# Mutating a minibinder against a DUF2262 protein

The target was the DUF2262 domain-containing protein from Chitinophaga terrae.

Target sequence: MGLFNFFKKPLRINDEFFGPLRYIEIKGARGYFEGKGLFAPLGYETEYLIEAETSGPAEWQKEFYKNLQLEFDGYIEKIKPLITDELREEDPDIEIGDFKDEFTLVNITIPFSHTPVVRWNMAFTTIHEADHYVTVEFSGDEPVEAVLE

Starting binder: MSRREKEERRRYYRIIIALRYNAEEMREQGADEEEWKELKEILKELFKQIEKESPDMAKRFFKKLSEIVEIPDEALEELR

Predicted starting complex, target first:
Amino acid sequence: MGLFNFFKKPLRINDEFFGPLRYIEIKGARGYFEGKGLFAPLGYETEYLIEAETSGPAEWQKEFYKNLQLEFDGYIEKIKPLITDELREEDPDIEIGDFKDEFTLVNITIPFSHTPVVRWNMAFTTIHEADHYVTVEFSGDEPVEAVLE
Amino acid sequence: MSRREKEERRRYYRIIIALRYNAEEMREQGADEEEWKELKEILKELFKQIEKESPDMAKRFFKKLSEIVEIPDEALEELR
């Protein structure tokens, strides 16, 4: 395995809110806990990456996840134009009709820091592009970029 | 592309994002020259590893990171 070893035996914890989590170390960056849980506005499980130290998720990160769920429809309206513009780089005729039908939320990165401009992201699969995930990066509540991975 | 290859590409992308966020934090905190040198060496090693797995992914992600983290021309040549 190279410099970035994903298969090292990870620390595992059971968090009362997030459930079972495993810790992934990253050389040169803060690690994260990886887990999955229900994302209520979509009615299915999604993966979450919780940027944290080995002591576990912080209380404010629980509130972050709860608030994201409560405000998700508002987030959809903000991210649609960015995603549309990025998808149109390859196919200028793309239109998003029903976001929840056409996109699947596959991952949420819950940030370590609690600041108004904290960077975080959500990743989706979509019917509009089979070979790439679509990742939307945020600064606080505002989406700043959509990227085809 | 196989599901395993797609998932590995996604894992590398997540590492790149984490390093990008670390670089942004380092810039905000006024990290010194030695700290930047260490990050640059980690990025060089990461790009070499990604280049072996997916040259297209390496090109795509390198451009995005170079806008945030200045990478010396020497490191660019080593990746090519």
């Amino acid at each position: 395995m190279g410099l970035f070893n994903f298969f090292k035996k990870p620390l595992r914890i059971n968090d009362e809110f997030f459930g079972p989590l495993r810790y992934i170390e990253i050389k040169g960056a803060r690690g994260y806990f990886e887990g999955k849980g229900l994302f209520a506005p979509l009615g299915y499980e999604t993966e979450y990456l919780i940027e944290a130290e080995t002591s576990g998720p912080a209380e404010w990160q629980k509130e972050f996840y709860k608030n994201l769920q409560l405000e998700f429809d508002g987030y959809i309206e903000k991210i649609k134009p960015l995603i549309t513009d990025e998808l149109r780089e390859e196919d200028p005729d793309i239109e998003i009709g029903d976001f929840k039908d056409e996109f699947t939320l596959v991952n949420i990165t819950i940030p370590f820091s609690h600041t108004p401009v904290v960077r975080w992201n959500m990743a989706f699969t979509t019917i509009h592009e089979a070979d790439h995930y679509v990742t939307v990066e945020f600064s606080g509540d505002e989406p700043v970029e959509a990227v085809l991975e | 592309m196989s599901r395993r290859e797609k998932e590995e590409r996604r894992r590398y992308y997540r590492i790149i994002i984490a390093l990008r966020y670390n670089a942004e934090e380092m810039r905000e905190q006024g990290a010194d020259e030695e700290e930047w040198k260490e990050l640059k060496e980690i990025l060089k090693e990461l790009f070499k590893q990604i280049e072996k797995e997916s040259p297209d992914m390496a090109k795509r992600f390198f451009k995005k990171l170079s806008e945030i983290v200045e990478i010396p021309d020497e490191a660019l040549e080593e990746l090519r």

All structures and binding outcomes here are computed predictions, untested by experiment.

## 1. E8R+R9V+L19A

In binder helix 1, R9 hydrogen-bonded to target D131, H132 and E149, L19 lay against target G28, and E8 had no steady partner. The candidate was expected to be a much weaker binder than the starting design, which remained the reference. No reliable pose emerged, perhaps because two contacting side chains were shortened at once.

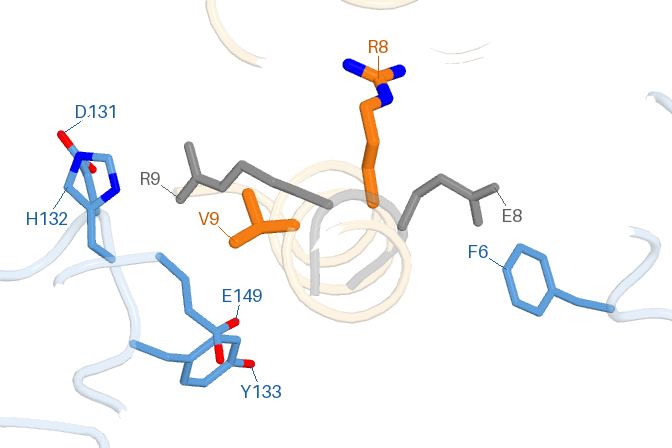
R9V and E8R overlaid on the reference pose near target D131, H132 and E149, with old side chains gray, new ones orange and target residues blue. Only one of the repeated predictions is pictured each time, with dashes for its possible hydrogen bonds; some don't hold up in repeat predictions, and the text doesn't count them.

## 2. E38K+E45N

In helix 2, E45 rested on target L3, while E38 made no lasting contact. A weaker binder was expected. The candidate could not be placed confidently, leaving the cause unclear.

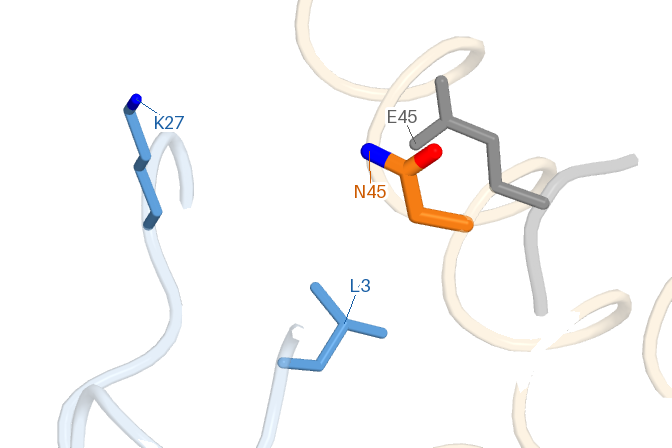
E45N near target L3 and K27.

## 3. E8D+R14F+K64G

R14 in helix 1 formed salt bridges with target E34 and E47, K64 in helix 3 paired with target E145, and E8 was free. This candidate was expected to bind more weakly, and its pose was uncertain. Phenylalanine cannot donate hydrogen bonds to glutamates, and glycine may have loosened helix 3.

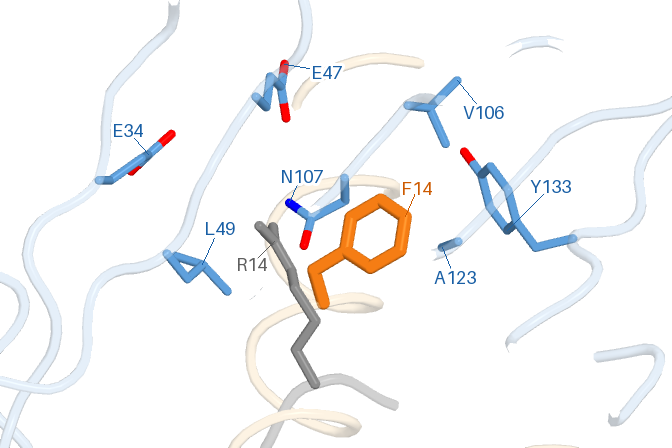
R14F near target E34, E47 and L49.

## 4. I42M+F61L

I42 in helix 2 leaned on target K27, and F61 in helix 3 grazed target E149. The expectation was a weaker binder. Both mutations were conservative, and without a dependable pose the loss went unexplained.

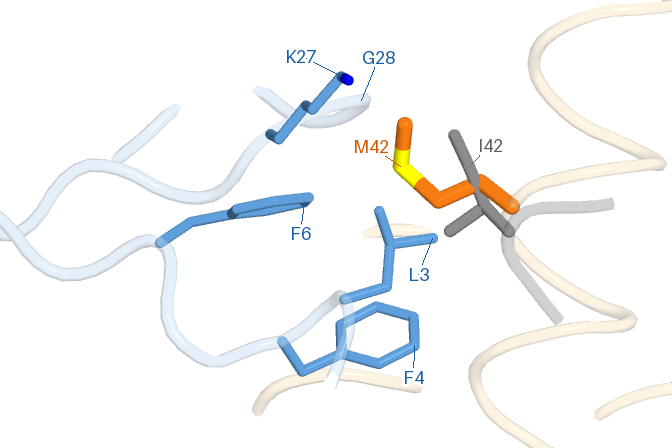
I42M near target F4, K27 and G28.

## 5. K6H+R14I+N22W

Along helix 1, K6 and N22 hydrogen-bonded to the target backbone at A130 and G28, respectively, while R14 held its two salt bridges. The candidate was expected to be a far weaker binder and had no convincing pose. Isoleucine probably left the target's glutamates unpartnered, though the bulky tryptophan could also have interfered.

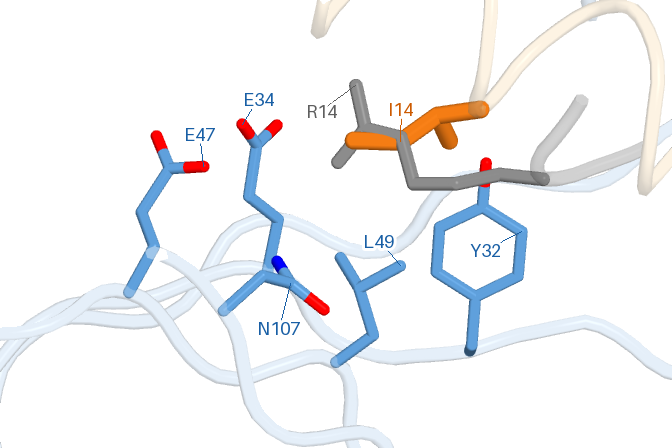
R14I near target Y32, E34 and E47.

## 6. L19I+L46W+K64I

One residue from each of the first three helices changed: L19 had touched target G28, L46 target F4, and K64 target E145. A much weaker binder was expected, with no settled placement. Crowding by tryptophan and the loss of lysine's charge were both possible causes.

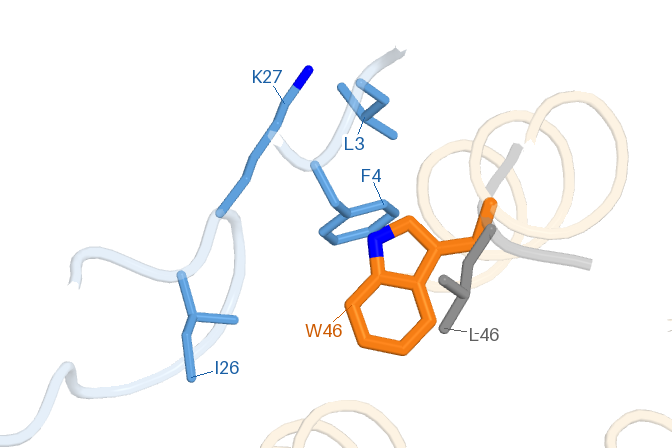
L46W overlaid on the reference pose near target L3 and F4.

## 7. A18V+Q49R

A18 in helix 1 brushed target I26 and A29, and Q49 in helix 2 brushed target G2, L3 and F4. The candidate was expected to bind much more weakly. Its pose was unreliable, though arginine may have suited that nonpolar target segment poorly.

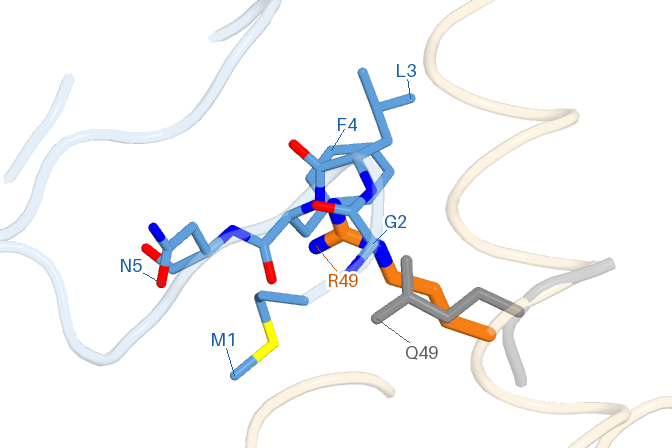
Q49R overlaid on the reference pose near target G2, L3 and F4.

## 8. A18Y+R20K+Q49I

Besides the lightly engaged A18 and Q49, this candidate changed R20 in helix 1, which paired with target E137 close to the like-charged target R119. It was expected to be a far weaker binder, and no trustworthy pose was found. Tyrosine may have been too large, or lysine too short.

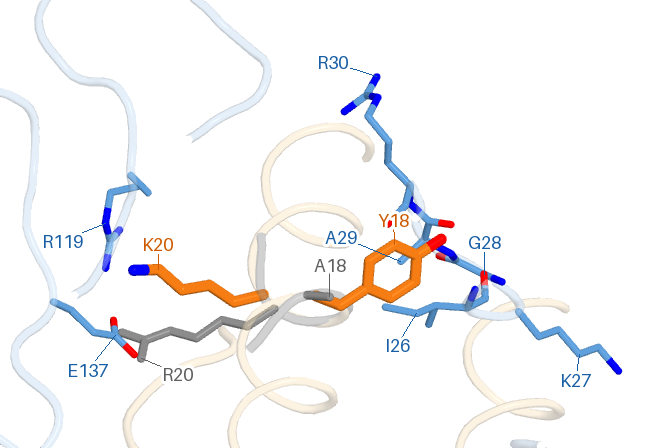
R20K and A18Y overlaid on the reference pose near target I26, R119 and E137.

## 9. R14D+Y21K

R14 bridged target E34 and E47. Y21, two turns along helix 1, lay on target R119 and hydrogen-bonded to target W120 and N121. Weaker binding was expected, and the pose was doubtful. Both mutations plausibly introduced repulsion, placing aspartate by glutamates and lysine by arginine.

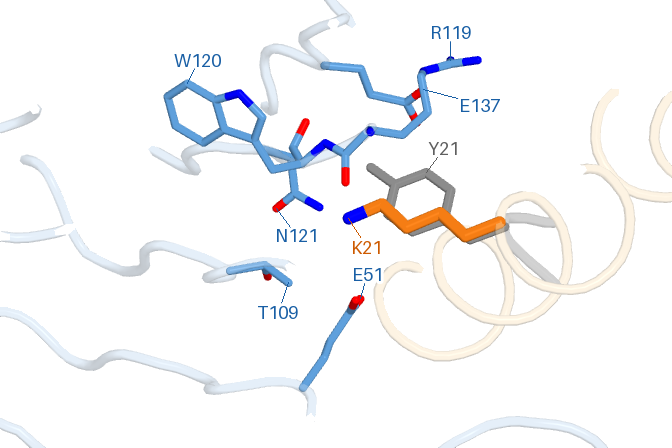
Y21K overlaid on the reference pose near target R119, W120 and N121.

## 10. Y13R+R14N+E67S

Y13 in helix 1 covered target T135, V147 and E149, beside R14 and its glutamate partners. E67 in helix 3 had no stable contact. The candidate was expected to be a stronger binder and became the reference.

The pose shifted. R13 formed a salt bridge with target E149, hydrogen-bonded to target T135 and lay on target Y133. N14 hydrogen-bonded to target E34 and E47 and touched target Y32 and L49, while binder R10 gained a salt bridge to target E34. Unlike phenylalanine, isoleucine or aspartate, asparagine could donate hydrogen bonds here, which may explain why it was tolerated. No mutation could be credited alone.

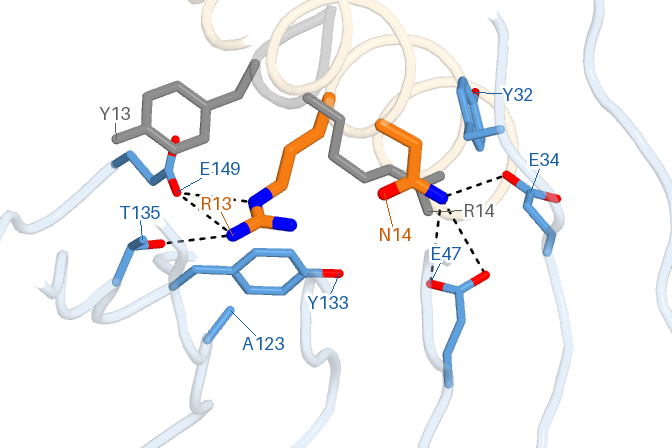
R14N and Y13R near target E34, E47, T135 and E149.

## 11. E45N+L46V+P55L+R60L

In helix 2, E45 rested on target L3, which L46 just reached. In helix 3, P55 was free and R60 skimmed target D131, H132 and E149. A weaker binder was expected. V46 met target F4, but N45 nearly lost target L3, L60 lost contact, and binder N14 lost its bond to target E34. E45N had also appeared in candidate 2, making it a suspect.

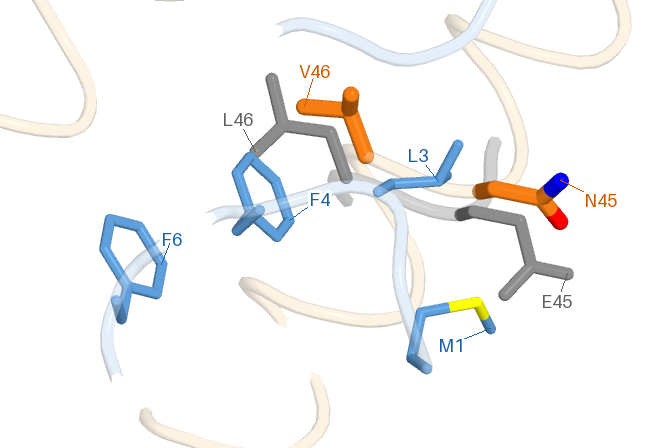
L46V and E45N near target L3 and F4.

## 12. E25G+E38K

E25 in helix 1 paired with target R30 and touched target F112, whereas E38 had no partner. This candidate was expected to bind more strongly, and both mutations entered the reference. Neither new residue made steady contact. Binder M1, K6 and I17 gained contacts while R9 and R13 lost some, so the improvement had no clear explanation.

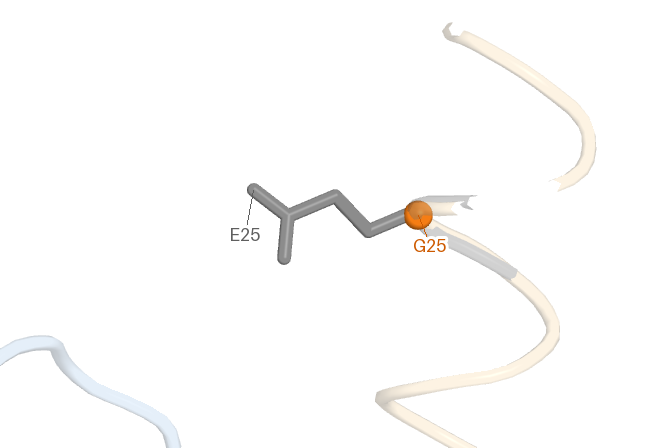
E25G with the old binder overlaid on the new pose and no target residue close enough to draw.

## 13. M1K+Y21M+K64N

The binder's terminal M1 contacted target D131 and H132, Y21 lay on target R30, E51 and F112, and K64 paired with target E137 and E149. The candidate was expected to be a much weaker binder. K1 lost contact, M21 touched target E51 and T109, and N64 formed no salt bridges. Losing the aromatic ring and the charge pairs probably contributed.

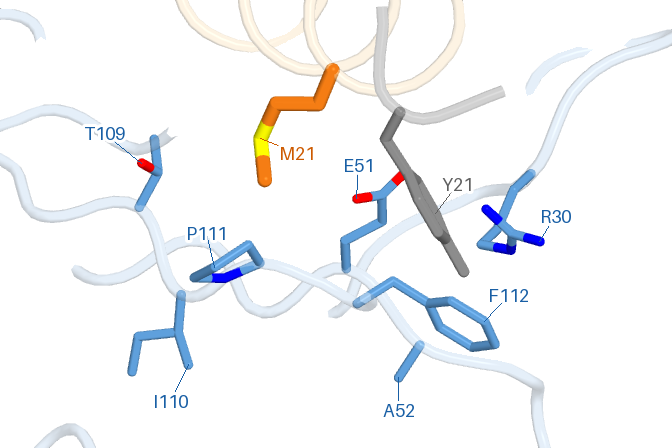
Y21M near target R30, E51, T109 and F112.

## 14. R13F+N22D

In helix 1, R13 now only brushed the target around Y133, T135 and E149, while N22 touched target A29 and hydrogen-bonded to the backbone of target R30. Far weaker binding was expected, with no credible pose. Both mutations removed hydrogen-bond donors, a possible reason.

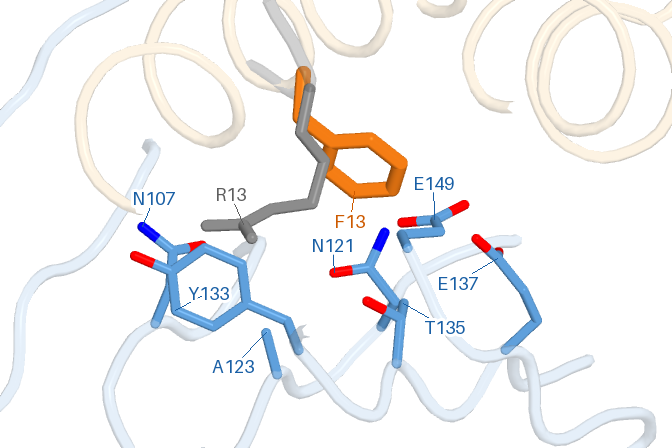
R13F overlaid on the reference pose near target Y133, T135 and E149.

## 15. E8L+R20G+K44E

R20 paired with target E137 near target R119, while E8 and helix 2's K44 had no regular partners. The candidate was expected to be a weaker binder. None of the new residues held a contact. Glycine relieved a like-charge encounter, but the lost salt bridge and a more flexible helix may have cost more.

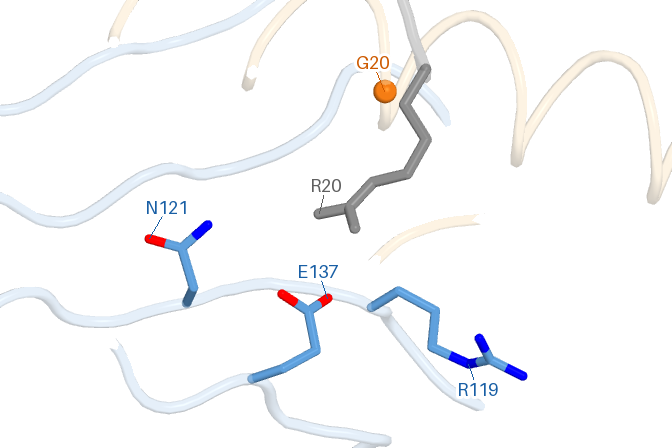
R20G near target R119, N121 and E137.

## 16. R9F+I17T+E28D

In helix 1, R9 lay on target Y133 and E149, also bonding to the latter's backbone. I17 touched target L49 and T109, and E28 was free. A stronger binder was expected, and all three mutations were kept.

F9 retained the packing without the hydrogen bond, T17 kept target T109, and D28 remained unpartnered. Binder R13 gained hydrogen bonds to target N121 and T135. Position 9 seemed to need size more than charge, consistent with the valine in candidate 1, though neither mutation was tested alone.

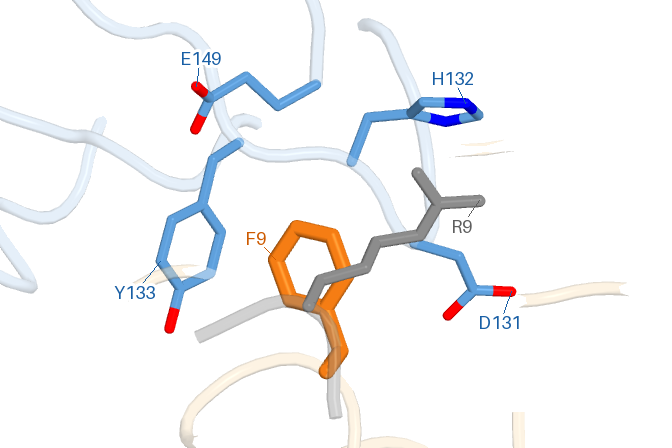
R9F near target Y133 and E149.

## 17. I15V+K59E

I15 in helix 1 contacted target F4 and Y32, and K59 in helix 3 had no lasting contact. The candidate was expected to bind about equally well, so the reference stayed. V15 kept target Y32 and exchanged target F4 for I26, apparently an even trade.

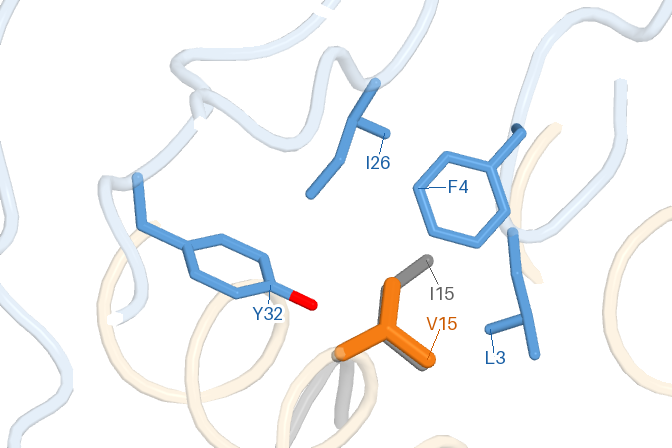
I15V near target F4, I26 and Y32.

## 18. I15V+A18I+G25D+I42V

In helix 1, I15 touched target F4 and Y32, A18 touched only target Y32, and G25 had no partner. I42 in helix 2 lay on target L3 and G28. This candidate was expected to be a stronger binder and replaced the reference.

I18 reached target I26, Y32, L49 and E51, V15 touched target F4, I26 and Y32, and V42 kept target G28. D25 paired with target R30 and hydrogen-bonded to target S113, despite the nearby negative charge of target E51. Fuller packing and these polar contacts probably helped, although credit could not be divided. Valine and tyrosine at 18 had appeared in poorer candidates, with other mutations and an earlier pose, so added bulk was no general rule.

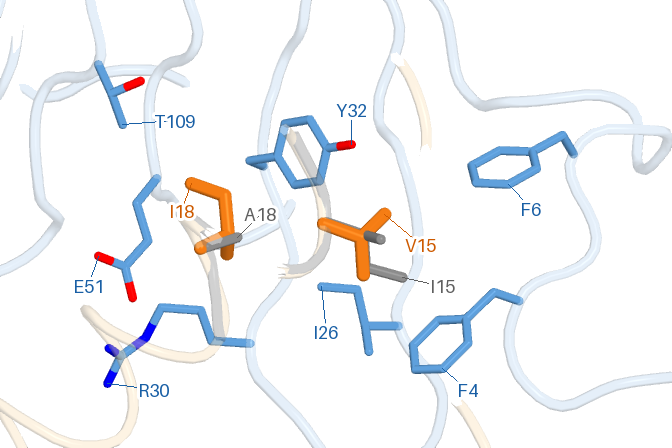
A18I and I15V near target F4, I26, Y32 and E51.

## 19. K37R+D56L+A75Q

K37, D56 and A75, in helices 2, 3 and 4, had no steady target contacts. Expected binding was essentially unchanged, and the reference stayed. The replacements were equally unengaged, which likely explains the result.

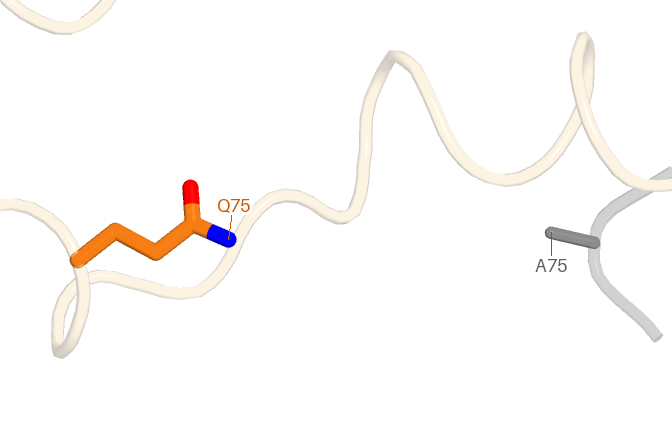
A75Q with the old binder overlaid on the new pose and no target residue close enough to draw.

## What the target favored

Candidate 18 was the best overall. It had a confidently predicted interface and was expected to be a far stronger binder than the start.

Final binder: MSRREKEEFRRYRNVITILRYNAEDMRDQGADEEEWKKLKEVLKELFKQIEKESPDMAKRFFKKLSSIVEIPDEALEELR

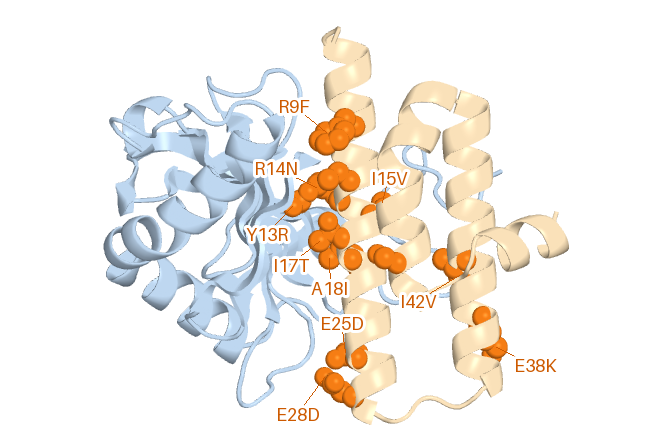
The final complex, with the target pale blue, the binder pale orange and side chains that differ from the start as orange spheres.

The predictions favored an interface carried by binder helix 1. The target's acidic strands suited hydrogen-bond donors: R10 for target E34 and E47, R13 for target N107, N121, T135 and E149, N14 for target E47 and N107, and R20 for target E137. Its basic residues suited acids, with D25 facing target R30, and E24 and D28 facing target R119.

Aliphatic side chains at binder positions 15, 18 and 19 covered the patch around target I26 and Y32, while helix 2 met target L3 and F4. F9 lay on target Y133, Y21 combined packing with hydrogen bonds around target W120 and N121, and N22 bonded to target R30 and E51. From helix 3, K64 paired with target E149.

The predictions argued against hydrophobic or acidic residues at binder position 14, and against replacing L19, R20, Y21, N22, E45, L46, Q49 or K64. Since every candidate combined mutations, these preferences remained inferences.